# Designing a nanobody against ComN

How can a binder cover greasy side chains without stranding the charges beside them? The largely helical site on ComN, a post-transcriptional regulator from Bacillaceae, poses this problem by mixing leucines and other nonpolar residues with acids and bases.

Target sequence: MNSQLISEWKPQLGRVIDSKVNELIYLGYNEATSERVWQCLLKKVWKKDGAMPLHQIVEDILHLKPHIFMSYMTQLAYQSDDLEGAIAGVLSD

Starting nanobody: QVQLQESGGGLVQPGGSLRLSCAASGDLDGYIAIGWYRQAPGHQRELVAVKRFLREIKYTESVKGRFTISRDNARKMVYLQMNSLKPEDTAVYYCNAIELSDDTDDDEIEQYWGQGTQVTVSS

This is the structural model for those sequences.
Amino acid sequence: MNSQLISEWKPQLGRVIDSKVNELIYLGYNEATSERVWQCLLKKVWKKDGAMPLHQIVEDILHLKPHIFMSYMTQLAYQSDDLEGAIAGVLSD
Amino acid sequence: QVQLQESGGGLVQPGGSLRLSCAASGDLDGYIAIGWYRQAPGHQRELVAVKRFLREIKYTESVKGRFTISRDNARKMVYLQMNSLKPEDTAVYYCNAIELSDDTDDDEIEQYWGQGTQVTVSS
């Protein structure tokens, strides 16, 4: 019913996000943090900062599947490794 | 739209110390890499120190043991502690951050730079 931009809801979502982080850590995803969960949702689930009601955002956070989060983390790790050669010198555009 | 703002540069004598600060607009855990680069007149921009996701901090050889990168996640700050400064360290120092692109059709990254802060080491 009441819709705001996803980013505008974030200050109210701390406990829900922390609950997802704790779940992921329990399942063995030890690199989970609140910001990484949030970024995973932004980049893999929502894709845009659009208007949504709070209950839908809460559902999306709670339903974030571990394999989606792991895929996101794998992409971060791949990009980190891909920088190895460039970081030996000057990073360019 | 990450924004980076450096501060803490200045004029210092050889052997002196400075601490550079970089204020980031986003939470630091979201970056693939964050670090410091420098550029002296007539030279290419070169790495000083970088922390990559899941990798050890990397320093260019000429600053190892003298410079230390650190961060304060709560304040979204990245620091470069520079000790035992030498005239060769004279340069504009830039904060740099790398994250996954919002346009994720492939494995793209986005790179952000601050405007730089001047460090001058002379007697």
């Amino acid at each position: 019913m009441n819709s705001q931009l996803i980013s505008e809801w974030k200050p109210q979502l701390g406990r829900v996000i922390d609950s997802k982080v704790n779940e992921l850590i329990y399942l063995g995803y030890n690199e989970a943090t609140s910001e990484r969960v949030w970024q995973c949702l932004l980049k893999k689930v929502w894709k845009k900062d659009g208007a949504m009601p709070l209950h839908q955002i809460v559902e999306d956070i709670l339903h974030l599947k571990p394999h989606i989060f792991m895929s996101y983390m794998t992409q971060l790790a791949y990009q980190s490794d891909d920088l190895e050669g460039a970081i030996a010198g000057v990073l360019s555009d | 739209q990450v924004q980076l703002q450096e501060s803490g540069g200045g004029l210092v004598q050889p052997g002196g110390s400075l601490r550079l600060s970089c204020a980031a607009s986003g939470d630091l855990d979201g970056y693939i890499a964050i670090g410091w680069y420098r550029q002296a007149p007539g030279h290419q921009r070169e790495l000083v120190a970088v922390k990559r996701f899941l990798r050890e901090i990397k320093y260019t050889e000429s600053v190892k043991g003298r410079f230390t990168i650190s961060r304060d996640n709560a304040r979204k700050m990245v620091y470069l502690q520079m000790n035992s400064l030498k005239p060769e360290d004279t340069a504009v120092y830039y904060c740099n951050a790398i994250e996954l692109s919002d346009d994720t059709d492939d494995d793209e990254i986005e790179q952000y730079w601050g405007q730089g802060t001047q460090v001058t080491v002379s007697s």

Nothing here is measured: all structures and binding effects are computed. Numbering is sequential along each chain, not an antibody scheme. Substitutions are always in the binder, and each mutant is built on and compared with the running best, initially the starting nanobody.

## R52K/E99A/Q111D

In CDR2, R52 pairs with target E84, hydrogen-bonds to S80 and touches I87. In CDR3, E99 has no stable partner and Q111 grazes target L91, S92 and D93. Which direction does predicted binding move?

Result: Sharply downward, with no reliable pose. Lysine may not reproduce arginine's spread of hydrogen bonds, but it does not change alone.

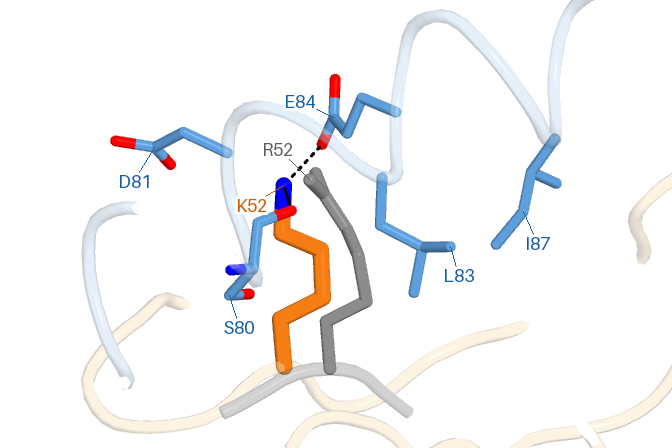
R52K near target S80, E84 and I87, with the old side chain gray, the new one orange and the target blue. Only one of the repeated predictions is pictured each time, with dashes for its possible hydrogen bonds; a bond that most other predictions lack is treated as absent in the text.

## A33L/D103S/D105P

A33 in CDR1 brushes target L83, while both CDR3 aspartates lack steady contacts. What do these substitutions do to predicted affinity?

Result: They raise it, giving a new running best. The pose shifts, L33 rests against target L83 and E84, and binder D29 gains a salt bridge to R36. S103 and P105 find no lasting partners. Better filling or reduced negative charge could explain the gain.

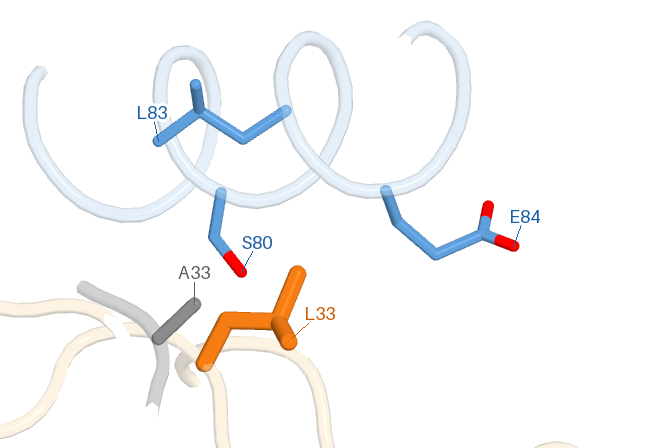
A33L beside target S80, L83 and E84.

## D29Y/L33Y/R52L/D106Y

D29 and R52 form salt bridges to target R36 and D81, respectively. L33 contacts target L83 and E84, and D106 skims K43. Would this mutant be expected to lose grip?

Result: Yes, severely, and no dependable pose emerges. Removing both charge pairs is a plausible cause.

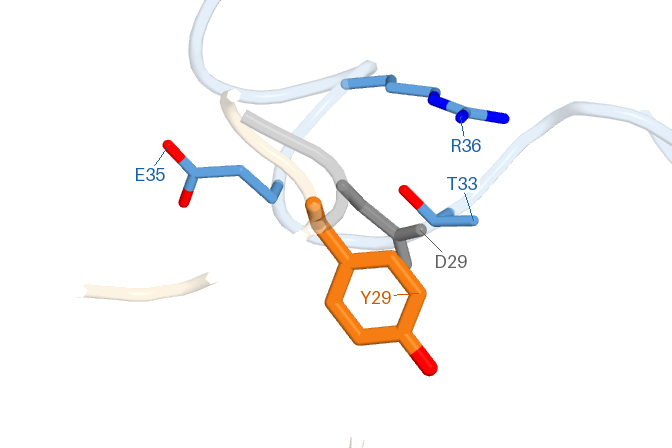
D29Y overlaid on the earlier pose, near target T33, E35 and R36.

## I109P

I109 in CDR3 leans on target L83. Which way does modelled binding move?

Result: It stays about flat, and I109 remains. Proline also reaches target L83, suggesting that either nonpolar side chain suffices.

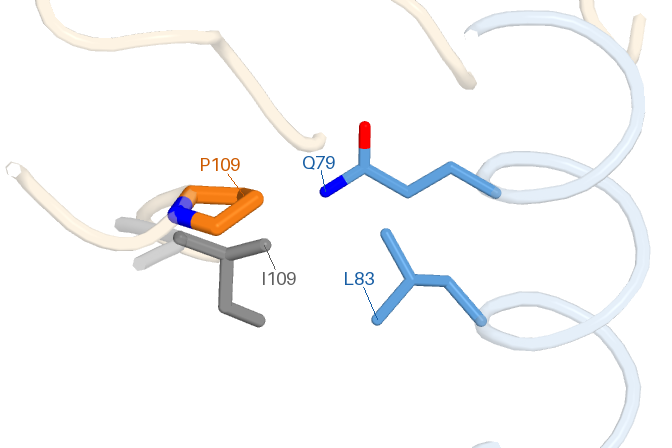
I109P beside target Q79 and L83.

## G30T/F53L/L100V

G30 grazes target E35. F53 in CDR2 nestles among target R36, M73, L76 and A77, its backbone bonding to S80, and L100 in CDR3 touches L76. What happens to computed affinity?

Result: It falls. T30 meets target E35 and V100 keeps L76, but L53 retains only M73 and L76. Thinner packing may contribute.

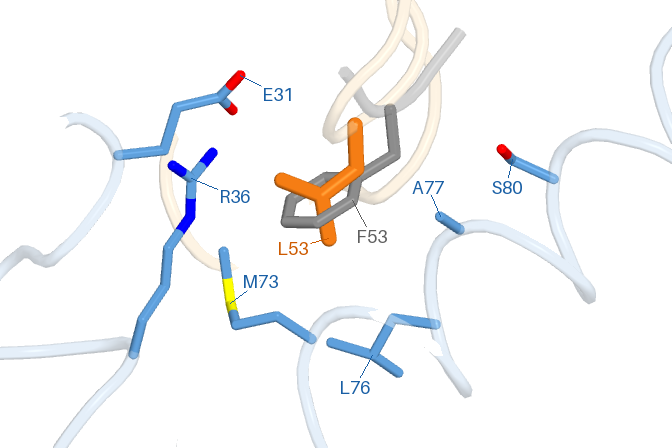
F53L among target R36, M73, L76 and A77.

## G30S/R52Y/F53Y/S101T

G30 lies near target E35, R52 pairs with D81, F53 covers the M73 patch, and the backbone of S101 bonds to K43. Would the predicted grip loosen?

Result: Yes, greatly, leaving no credible pose. A lost salt bridge and a hydroxyl in a greasy patch are both suspects.

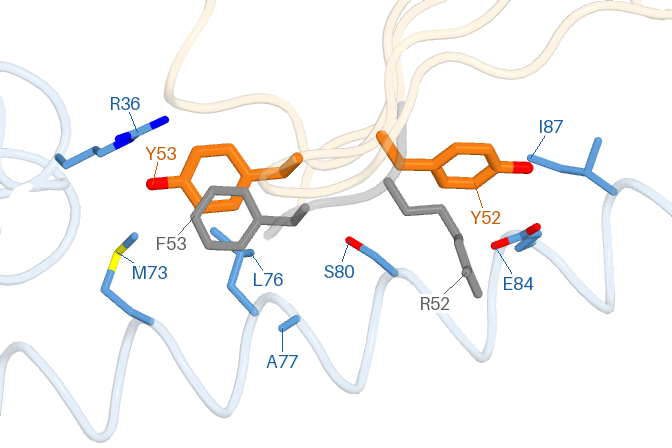
F53Y and R52Y near target M73, L76, S80 and E84.

## F53Y

This substitution alone adds a hydroxyl to the ring lying against target R36, M73, L76 and A77. Where does predicted binding go?

Result: Far downward, without a trustworthy pose. The hydroxyl probably lacks room or a hydrogen-bond partner, and it could account for the previous mutant's outcome by itself.

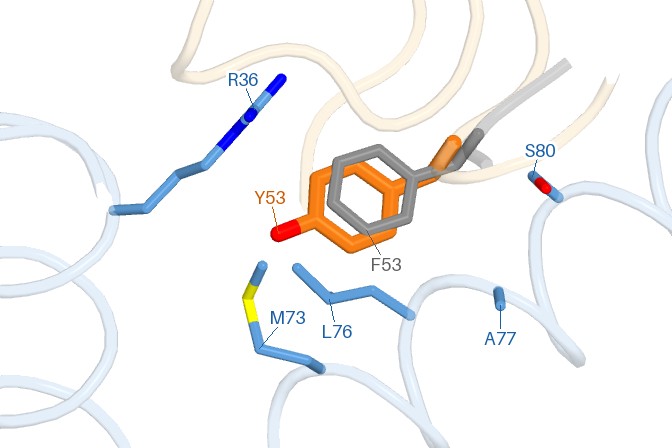
F53Y near target R36, M73, L76 and A77.

## F53G

Glycine removes the side chain from that same patch. What does this do to modelled affinity?

Result: It lowers it drastically, and the pose becomes uncertain. Glycine presumably leaves the patch uncovered and the loop floppier.

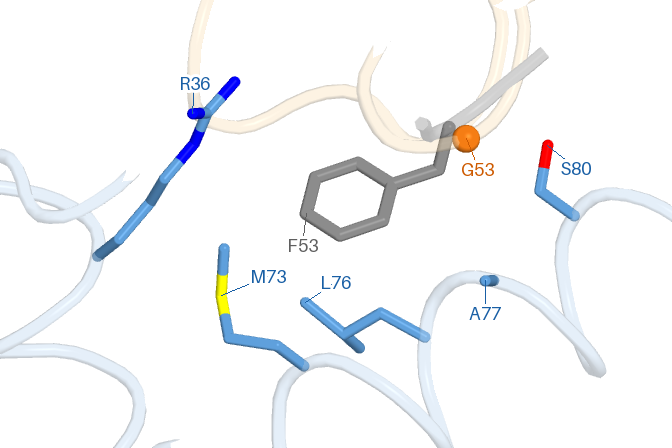
F53G overlaid on the earlier pose, near target M73, L76 and A77.

## I32N/L33Y/T104E

I32 in CDR1 touches target L76 and L83, its backbone bonding to S80. L33 meets target L83 and E84, and T104 brushes K47. Would this mutant be expected to lose its hold?

Result: Yes, by a wide margin, with no convincing pose. Asparagine may suit the leucines poorly, or tyrosine may crowd the helix.

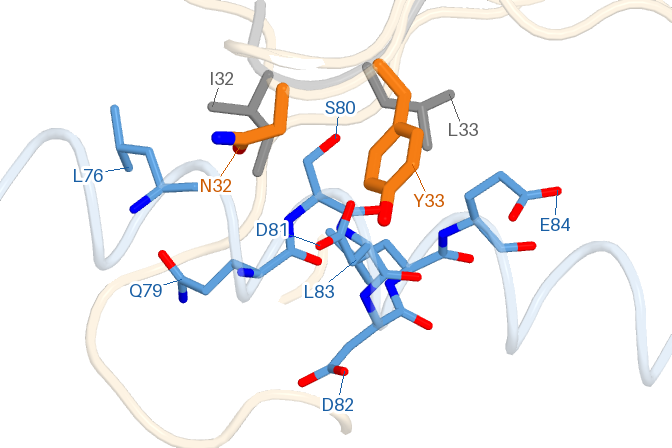
L33Y and I32N overlaid on the earlier pose, near target L76, S80, L83 and E84.

## F53I

Isoleucine replaces the aromatic ring against target R36, M73, L76 and A77. Which direction does computed binding move?

Result: Essentially nowhere, so F53 stays. I53 reaches those same residues, although the backbone bond to target S80 disappears. Nonpolar coverage seems to matter more than aromaticity.

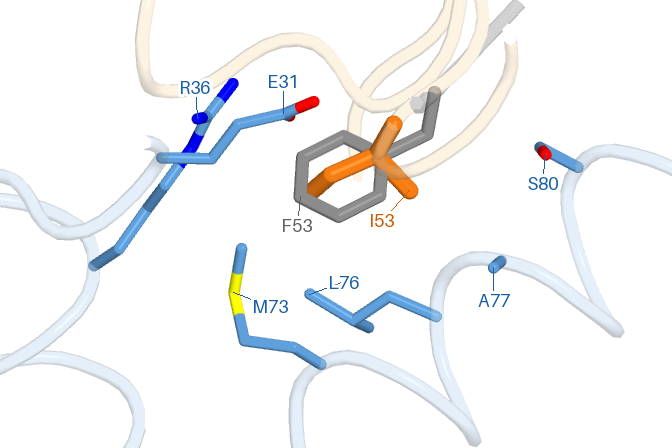
F53I among target R36, M73, L76 and A77.

## S101R

S101 in CDR3 bonds through its backbone to target K43. What does arginine do to predicted affinity?

Result: Nothing meaningful, and serine is kept. R101 has no persistent contact, so that bond appears dispensable.

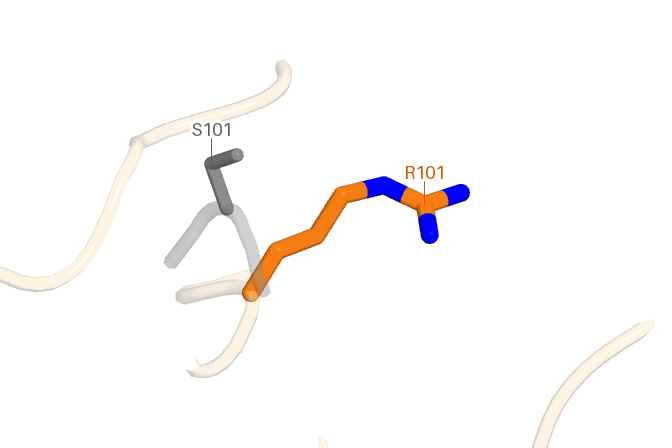
S101R with the old binder overlaid on the new pose and no target residue close enough to draw.

## G30A/I98D/T104G

I98 in CDR3 rests on target L83, while G30 and T104 only skim E35 and K47, respectively. Would the modelled grip weaken?

Result: Yes, markedly, and no pose is reliable. The likeliest cost is stripping water from an aspartate beside a leucine, though this substitution is not isolated.

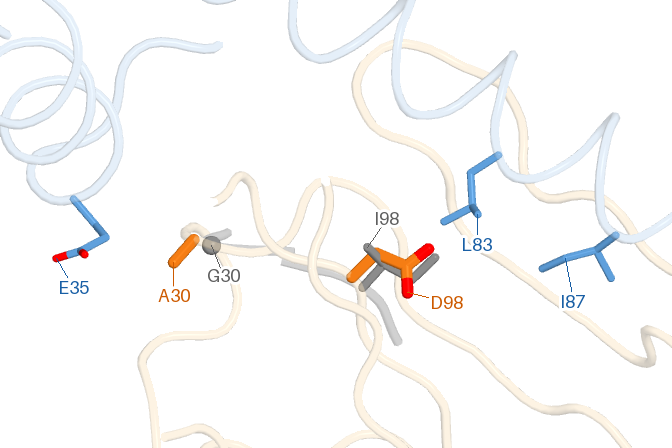
I98D and G30A with target E35, L83 and I87.

## D29S/F53Y/I98W/D102T

D29 pairs with target R36, F53 covers the M73 patch, I98 touches L83, and D102 hydrogen-bonds to Q39. Which way does predicted binding shift?

Result: Steeply downward, with the pose unresolved. F53Y does this alone, so little can be learned about its companions.

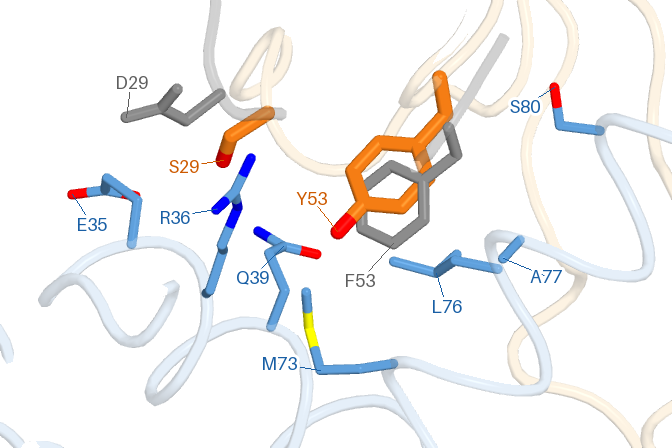
F53Y and D29S near target R36, M73, L76 and A77.

## D29S/R52K/Q111D

D29 and R52 pair with target R36 and D81, respectively, and Q111 grazes I87. What becomes of computed affinity?

Result: It drops heavily, with no dependable pose. R52K and Q111D also occur together in the first mutant, so either may be harmful, as may losing the charge of D29.

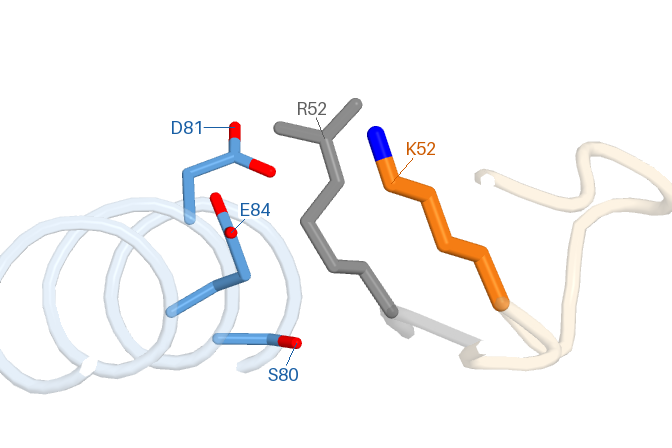
R52K overlaid on the earlier pose, near target S80, D81 and E84.

## D29Y/L100F/Q111V

D29 bridges to target R36, L100 contacts L76, and Q111 brushes I87. Would this mutant be predicted to lose grip?

Result: Yes, badly, and its placement is uncertain. The missing salt bridge or the added aromatic bulk could be responsible.

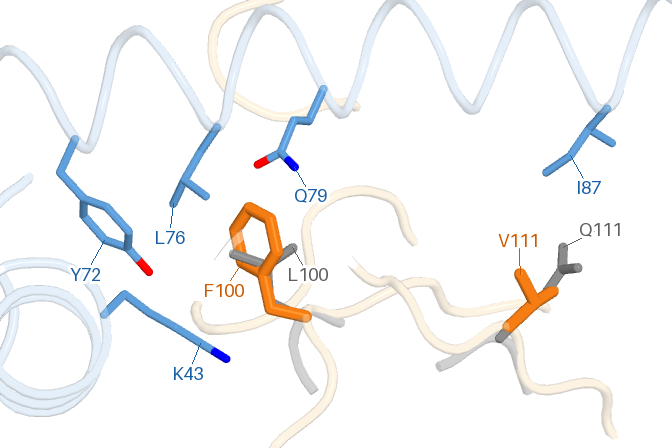
L100F and Q111V overlaid on the earlier pose, near target K43, Y72, L76 and I87.

## L100Y

Here only the leucine against target L76 changes. Which direction does modelled binding move?

Result: Downward. Y100 touches target K43, L76 and Q79 and hydrogen-bonds to Q79, but binder D29 and I32 lose their backbone bonds to R36 and S80. The larger ring may gain local contacts by unseating CDR1.

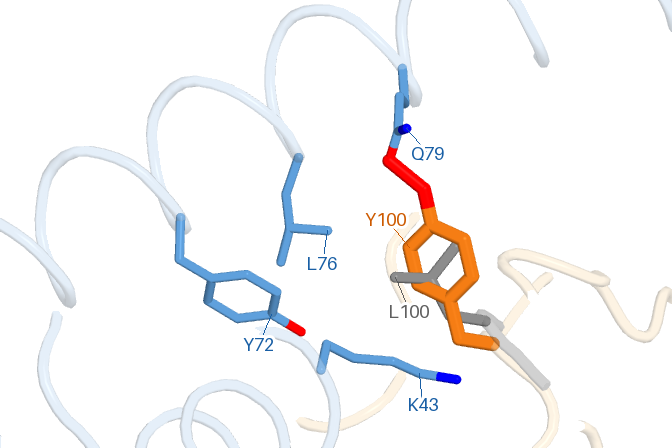
L100Y among target K43, Y72, L76 and Q79.

## G30N/E56R/D102I/I109P

G30 grazes target E35, and E56 in CDR2 has no steady partner. D102 bonds to target Q39 and I109 touches L83. What do these substitutions do to predicted affinity?

Result: They raise it, and all join the running best. I102 lies against target Q39, L42 and K43, while P109 keeps L83. N30 only skims target E35, and R56 makes no lasting contact. The new nonpolar packing is a plausible contributor, but credit cannot be assigned.

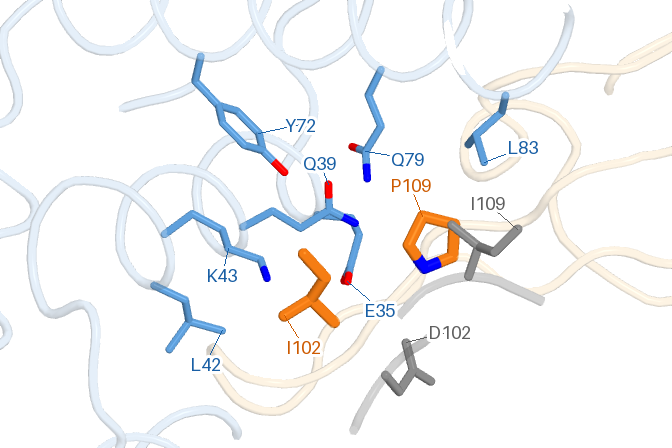
D102I and I109P near target Q39, L42, K43 and L83, with the old binder overlaid on the new pose.

## E99R

E99 in CDR3 has no stable target contact. Would reversing its charge loosen the predicted grip?

Result: No, it tightens, making this the running best. R99 has no steady partner either, so its contacts do not explain the gain. It may ease repulsion within the acid-rich loop.

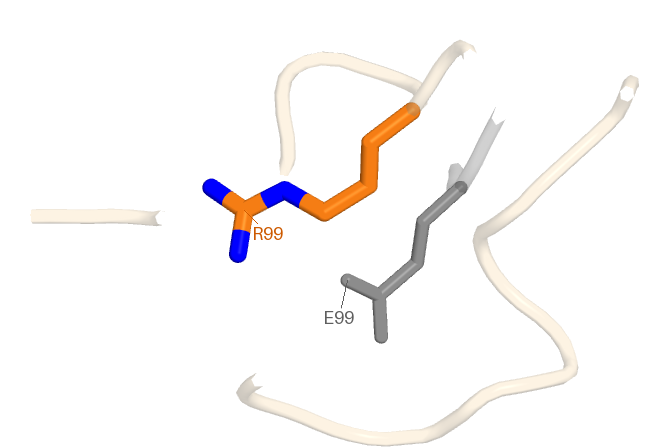
E99R, with no target residue close enough to draw.

## I102S/P105D/E108A

I102 touches target Q39, P105 now rests against L42, K43, K47 and K48, and E108 brushes Q79. Where does computed binding go?

Result: Downward, so the running best stands. None of the new residues holds a contact. Even beside lysines, aspartate does not appear to replace proline's packing, although the other substitutions may share the cost.

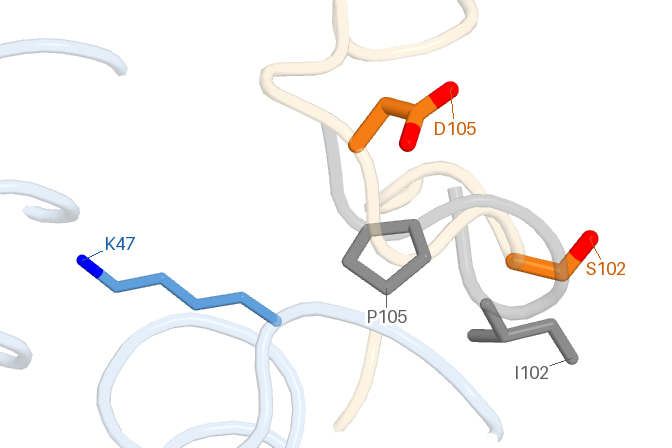
P105D and I102S with target K47, the old binder overlaid on the new pose.

## What this target wants

The best design overall carries G30N/A33L/E56R/E99R/D102I/D103S/D105P/I109P. It is predicted to bind far better than the start, with a confidently modelled interface.

Final sequence: QVQLQESGGGLVQPGGSLRLSCAASGDLDNYILIGWYRQAPGHQRELVAVKRFLRRIKYTESVKGRFTISRDNARKMVYLQMNSLKPEDTAVYYCNAIRLSISTPDDEPEQYWGQGTQVTVSS

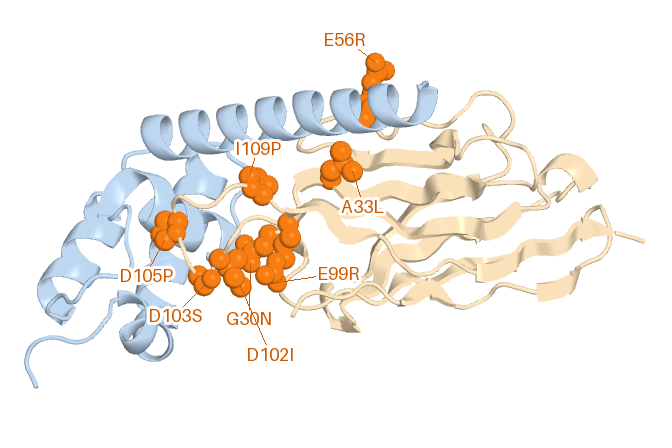
The final complex, with the target pale blue, the binder pale orange and side chains that differ from the start as orange spheres.

The predictions favor a fitted nonpolar center: phenylalanine or isoleucine at binder position 53 against target M73, L76 and A77, and leucine at 100 against L76. Binder I32, L33, I98 and P109 extend this surface along the target's L76 to I87 stretch, while I102 and P105 cover Q39 and the L42 to K48 region.

Around that center, they favor complementary charges, with binder D29 facing target R36 and binder R52 and R55 facing D81. These pairings are never tested singly. Arginine at binder position 99 helps without steady contact, though arginine at 101 does not.

The clearest things to avoid are tyrosine or glycine at binder position 53 and tyrosine at 100. Combined substitutions also caution against polar residues at 32 and 98, replacing D29 or R52, and giving up I102 and P105 together.